The binder covers a mixed surface on the large polyvalent protein associated domain-containing protein from the Terrabacteria group. One target loop presents a phenylalanine between acidic residues, another offers isoleucines and exposed backbone, and flanking helices add charged and nonpolar side chains.

Target sequence: MAPEPIVTATRYEVSCLPVDHRERRHFTLTVEYRGRGLWAVSDGFEVLGKDGTWDHEPLSSSREEDWIAAHRFDLDTALEIAKKAAPHITINGFTVEKVLADIAAREAAERPGTTRNDPEQLGGGR

Starting minibinder, 83 residues: QNFALLIELKVKDEDGNAGYIVPFRSSRGKYKAKARRADQPDKWEPATVRLDKNGILHVTAELKDPEGESSRYKATIPAALLQ

The binder meets this surface mainly through its N-terminal loop, its second and third strands, and the loops that follow them. All structures and verdicts on binding are predictions from a modeled interface, not measurements. Each design alters the current lead, initially the starting sequence.

## Design 1: A33F

With A33F, interaction with the target is predicted to be strongly disfavored. Binder Ala33, on the third strand, only grazes target Phe45, and the mutant cannot be placed reliably on the target. The ring may be too large for the site, and alanine stays.

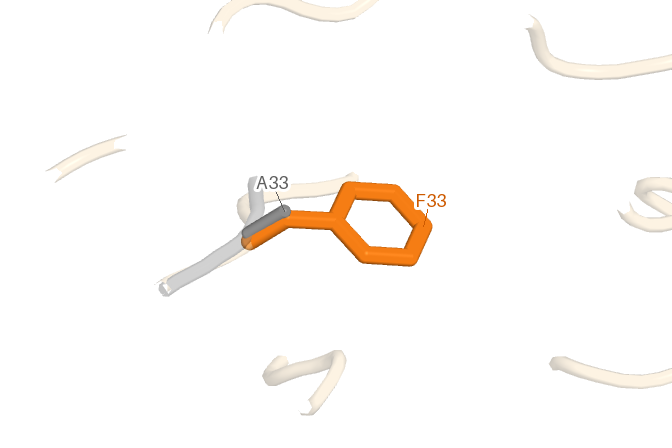
A33F is laid onto the earlier pose, with the old side chain gray, the new one orange, and no target residue (otherwise blue) near enough to draw. Only one of the repeated predictions is pictured each time, with dashes for its possible hydrogen bonds; the text goes by what most predictions agree on, which may be fewer bonds.

## Design 2: K32R

As for K32R, the binder ends up binding better in the model, and this becomes the current lead. On the third strand, Lys32 rests against target Phe45 and forms salt bridges with Asp43 and Glu46. Arginine keeps the Phe45 and Glu46 contacts, so its flat, charged head may better suit this aromatic and acidic patch.

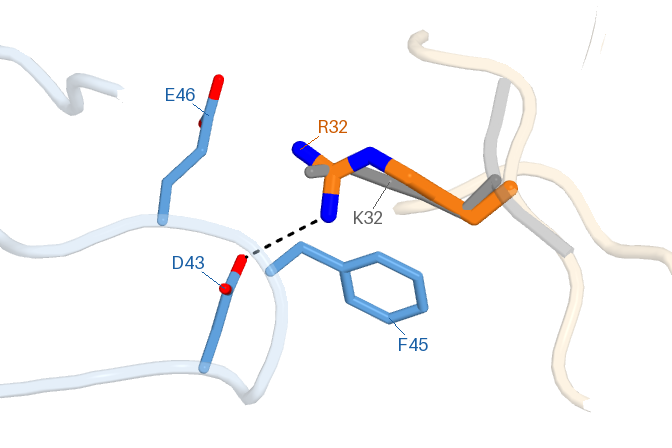
K32R is shown with target Asp43, Phe45 and Glu46.

## Design 3: K34T

Following K34T, the complex shows greatly improved predicted binding, and the mutation is carried forward. Both residues at this third-strand position lie against target Phe45, but threonine adds a hydrogen bond to target Arg25. Removing a positive charge near that arginine may also help.

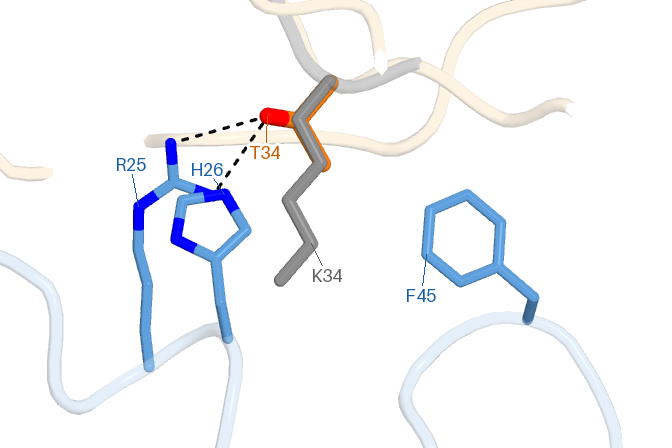
K34T is shown with target Arg25, His26 and Phe45.

## Design 4: A4F

For the A4F variant, the interface is expected to bind about as before, so alanine remains. In the N-terminal loop, phenylalanine turns a glancing contact with target Phe94 into fuller packing, while binder Leu5 loses target Val99. The two changes may cancel.

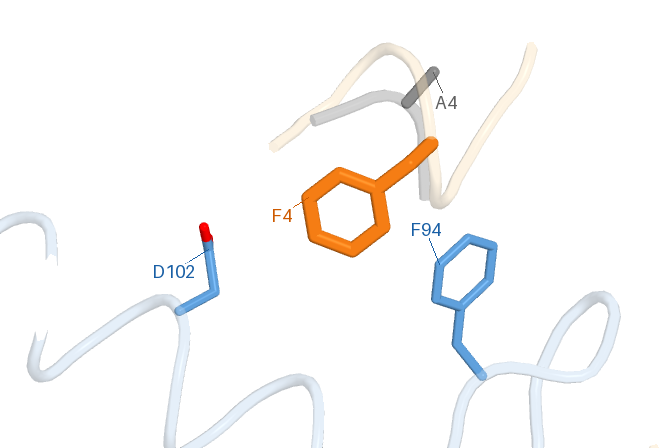
A4F is shown with target Phe94 and Asp102.

## Design 5: S27M

If S27M is made, binding is predicted to be poorer, and the current lead stands. Like serine, methionine in this loop sits against target Ile89 and Thr90 and pairs its backbone with that of Thr90. These unchanged contacts do not explain the decline.

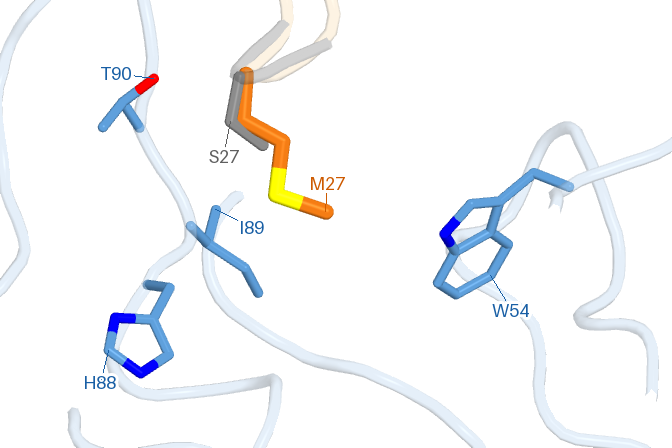
S27M is shown with target Trp54, His88, Ile89 and Thr90.

## Design 6: S26N

S26N is computed to be favorable and joins the current lead. Ser26, on the second strand, brushes target Thr90, while asparagine also just reaches Asp43. Binder Arg32 loses a salt bridge to target Asp43 that appears in only some models. Nothing here clearly accounts for the gain.

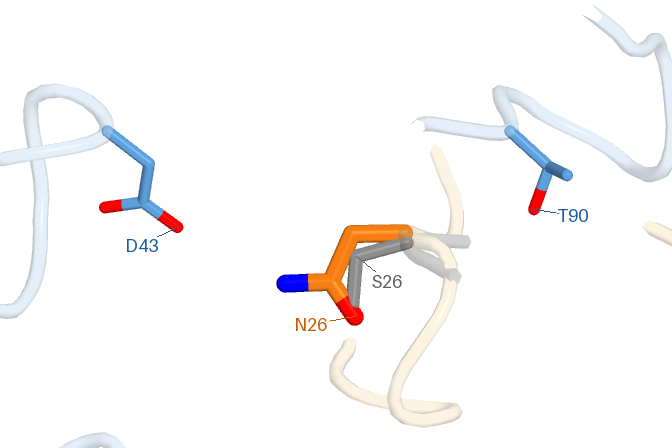
S26N is shown with target Asp43 and Thr90.

## Design 7: F24V

With F24V, the predicted interaction is essentially unaffected, and phenylalanine is retained. From the second strand, Phe24 spans target His26, Phe45 and Ile91. Valine keeps only Ile91, while binder Leu82 gains contact with target Asn92. A smaller hydrophobic residue appears sufficient.

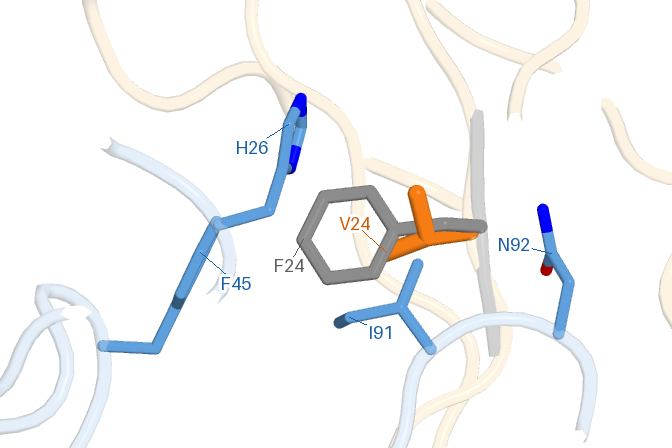
F24V is shown with target His26, Phe45, Ile91 and Asn92.

## Design 8: L5G

As for L5G, the binder is predicted to bind better, making this the current lead. Glycine gives up leucine's packing against target Glu23, Phe27 and Phe94 but keeps the backbone hydrogen bond to Asn92. Binder Phe3 gains target His21, Glu23 and Ile103, suggesting that a more flexible N-terminal loop seats its other residues better.

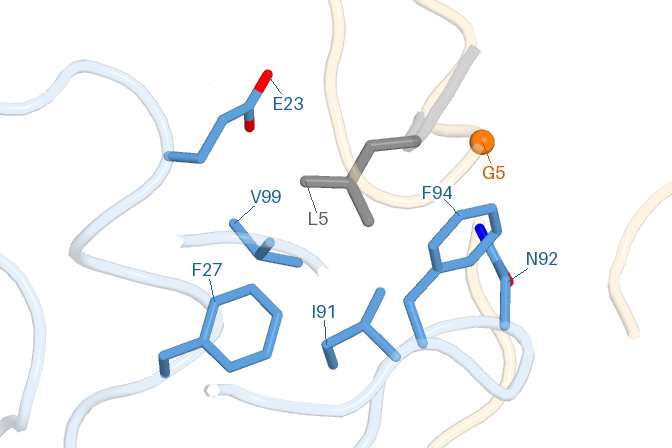
L5G is shown with target Glu23, Phe27, Ile91, Asn92, Phe94 and Val99.

## Design 9: N2Q

Following N2Q, the modeled complex shows impaired binding, and the mutation is dropped. Near the binder's N terminus, Asn2 hydrogen-bonds to target Arg22, whereas the longer glutamine merely skims Glu23. Binder Ala4 also loses its packing against target Ile91 and its backbone bond to Asn92, so the disturbance seems to spread along the loop.

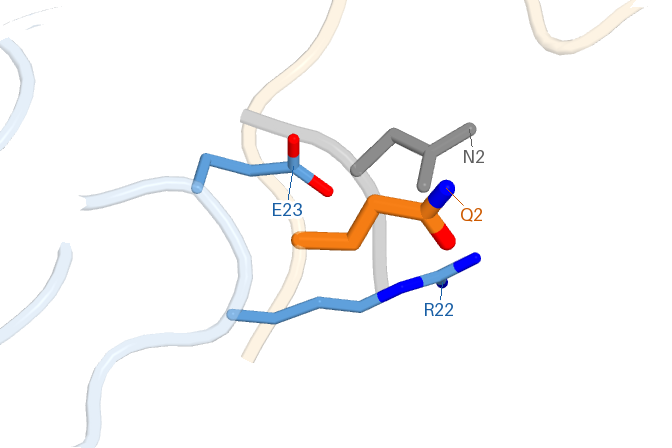
N2Q is shown with target Arg22 and Glu23.

## Design 10: L6N

For the L6N variant, the interface is predicted to bind worse, so leucine stays. Its packing against target Glu23, His26 and Ile91 gives way to a hydrogen bond with Glu23. In the same binder loop, Phe3 loses target Ile103, and Ala4 loses target Phe27 and Ile91. The lost nonpolar contact apparently outweighs both the new bond and added packing between binder Ser27 and target Thr90.

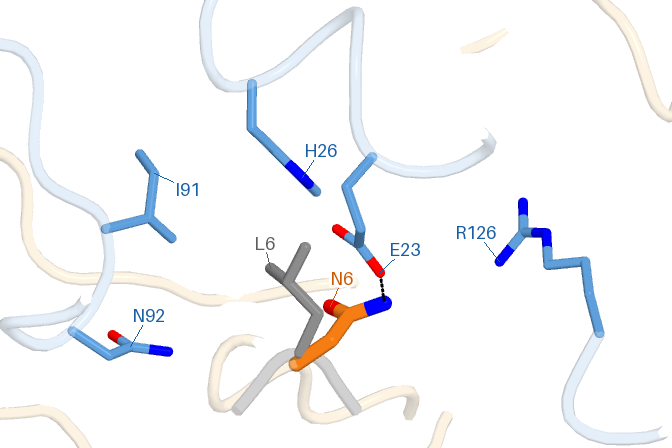
L6N is shown with target Glu23, His26, Ile91, Asn92 and Arg126.

## Design 11: R25S

If R25S is made, binding is expected to be far poorer, and arginine is kept. This second-strand position retains its backbone hydrogen bonds with target Asn92, yet the binder shifts. Its Asn26 and Lys30 settle against target Phe45, Lys30 also meets target Glu46, and Phe3 leaves target His21, Asp102 and Ile103. The binder's arginine may hold the pose indirectly.

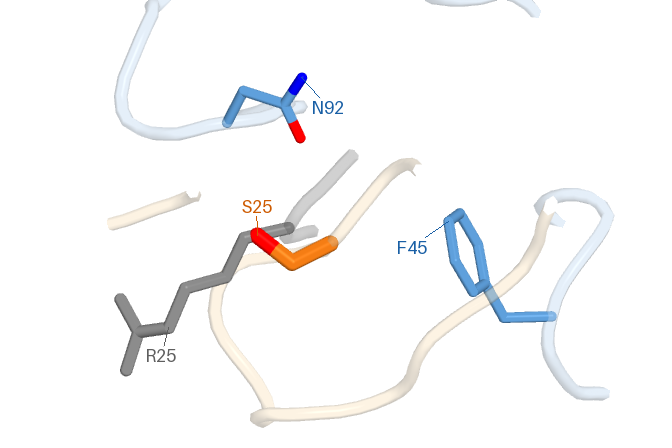
Binder R25S is shown with target Phe45 and Asn92.

## Design 12: E8Y

E8Y is computed to be strongly unfavorable and is set aside. Glu8, in the binder's N-terminal loop, scarcely reaches target Arg22, whereas tyrosine packs against and hydrogen-bonds to both Arg22 and Glu23. Binder Ala4, Ser27 and Thr34 gain contacts too. However, Phe3 loses target Ile103 and Ala4 loses target Ile91 and Asn92, suggesting that the ring displaces more valuable interactions.

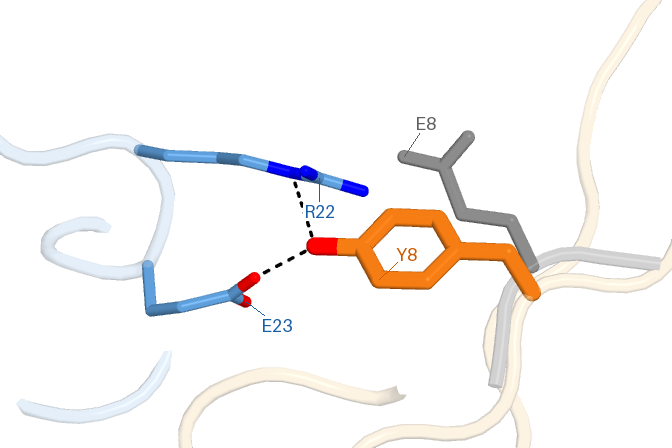
E8Y is shown with target Arg22 and Glu23.

## Design 13: N2H

With N2H, the interaction is predicted to be largely unaffected, and asparagine remains. Histidine exchanges the hydrogen bond to target Arg22 for one to Glu23. Since glutamine makes neither and fares worse, a bond to either partner may suffice.

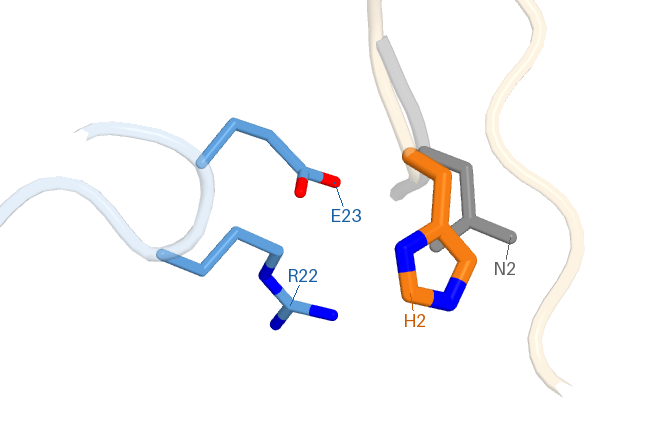
N2H is shown with target Arg22 and Glu23.

## Design 14: A33I

As for A33I, the binder ends up binding far worse in the model, so alanine stays. Both residues make only marginal contact with target Phe45, which leaves the loss unexplained. Together with A33F, it suggests that this strand position has little room for bulk.

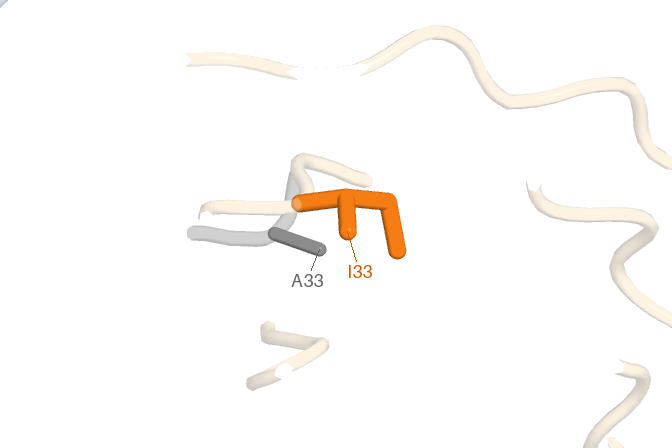
A33I is shown with no target residue near enough to draw.

## Design 15: F3M

Following F3M, the complex shows weaker predicted binding, and the current lead is unchanged. Binder Phe3 spans target His21, Glu23, Asp102, Ile103 and Arg106. Methionine keeps the helix contacts at Asp102, Ile103 and Arg106, but loses His21 and meets Glu23 through a backbone hydrogen bond instead. Binder Ala4 loses target Ile91, Asn92 and Phe94, so the ring probably helps position its neighbor.

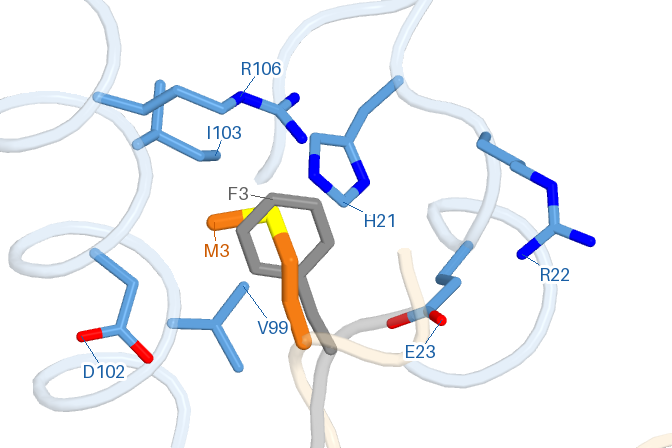
F3M is shown with target residues including His21, Glu23, Asp102, Ile103 and Arg106.

## Design 16: W44Q

For the W44Q variant, the modeled interface binds worse, and tryptophan is retained. Either loop residue lies against target Arg25, but glutamine lacks an aromatic face, which plausibly suits that cation. Although binder Thr34 gains contacts, Glu8 approaches the like-charged target Glu23, and Phe3 loses target His21, Asp102 and Ile103.

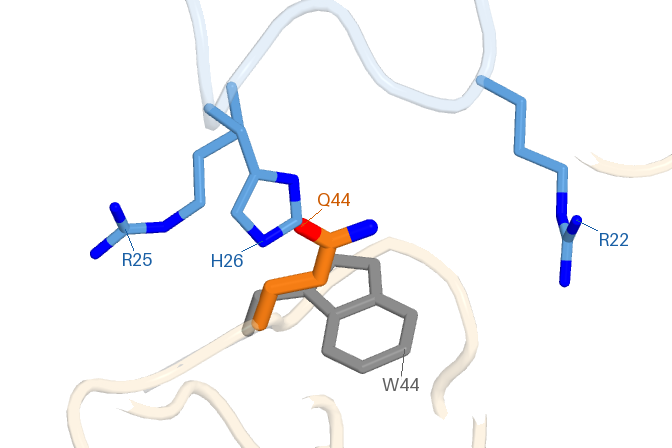
W44Q is shown with target Arg22, Arg25 and His26.

## Design 17: A47P

If A47P is made, poorer binding is expected, so it is not adopted. Binder Ala47 lightly touches target Phe45, while proline makes no consistent contact. A second proline directly after Pro46 may constrain the binder loop unfavorably.

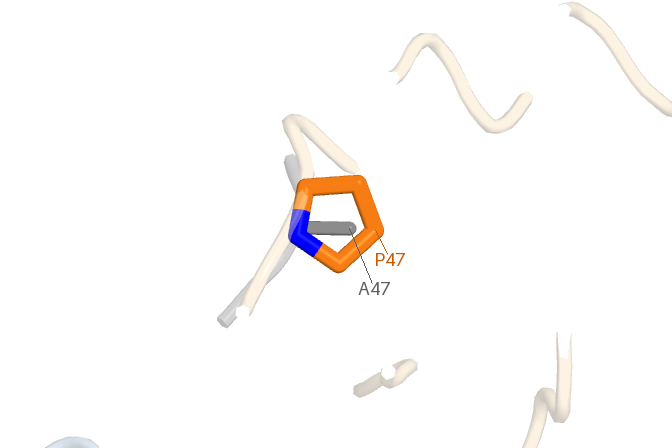
A47P is shown with no target residue near enough to draw.

## Design 18: F3P

F3P is predicted to be unfavorable, and phenylalanine stays. Proline only grazes target His21, Glu23 and Asp102 and no longer reaches Ile103 or Arg106. As with methionine, binder Ala4 loses target Ile91, Asn92 and Phe94, again suggesting that the ring anchors the loop.

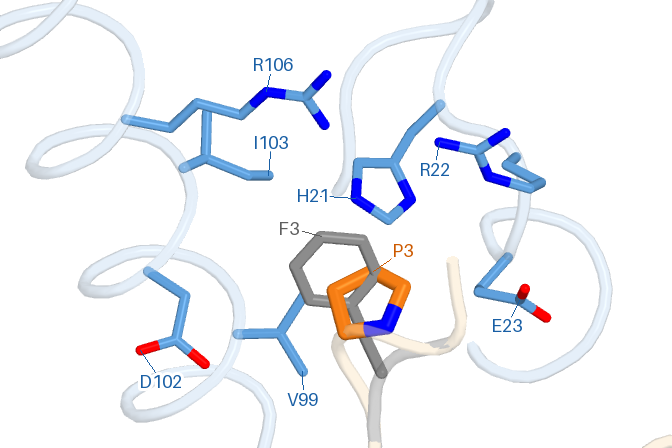
F3P is shown with target residues including His21, Glu23, Asp102, Ile103 and Arg106.

## What the target asks of a binder

The best overall is design 8, carrying L5G/S26N/K32R/K34T. Its interface is modeled with confidence, and it is predicted to bind far better than the start.

Final sequence: QNFAGLIELKVKDEDGNAGYIVPFRNSRGKYRATARRADQPDKWEPATVRLDKNGILHVTAELKDPEGESSRYKATIPAALLQ

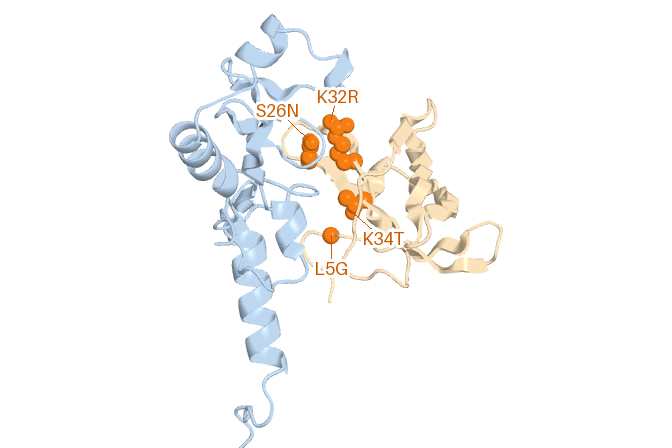
The final complex is shown with the target pale blue, the binder pale orange, and side chains that differ from the start as orange spheres.

The predictions favor an N-terminal loop anchored by an aromatic Phe3 between target His21 and the helix bearing Ile103. Around it, they prefer a hydrogen-bonding residue at binder position 2, glycine over leucine at 5, and nonpolar leucine at 6. In the middle of the interface, binder Arg25 and Ser27 pair their backbones with target Asn92 and Thr90, and their side chains matter too, with asparagine preferred to serine between them. Binder position 24 accepts either hydrophobic residue examined.

At the target's acidic loop, the favored design has Arg32 alongside the unvaried Arg28. Near target Arg25, the models prefer neutral, hydrogen-bonding Thr34 and aromatic Trp44 on the binder. They disfavor bulk at binder position 33, methionine at 27, proline at 3 or 47, and new local contacts, such as those of Tyr8, that come at the expense of Phe3 and Ala4.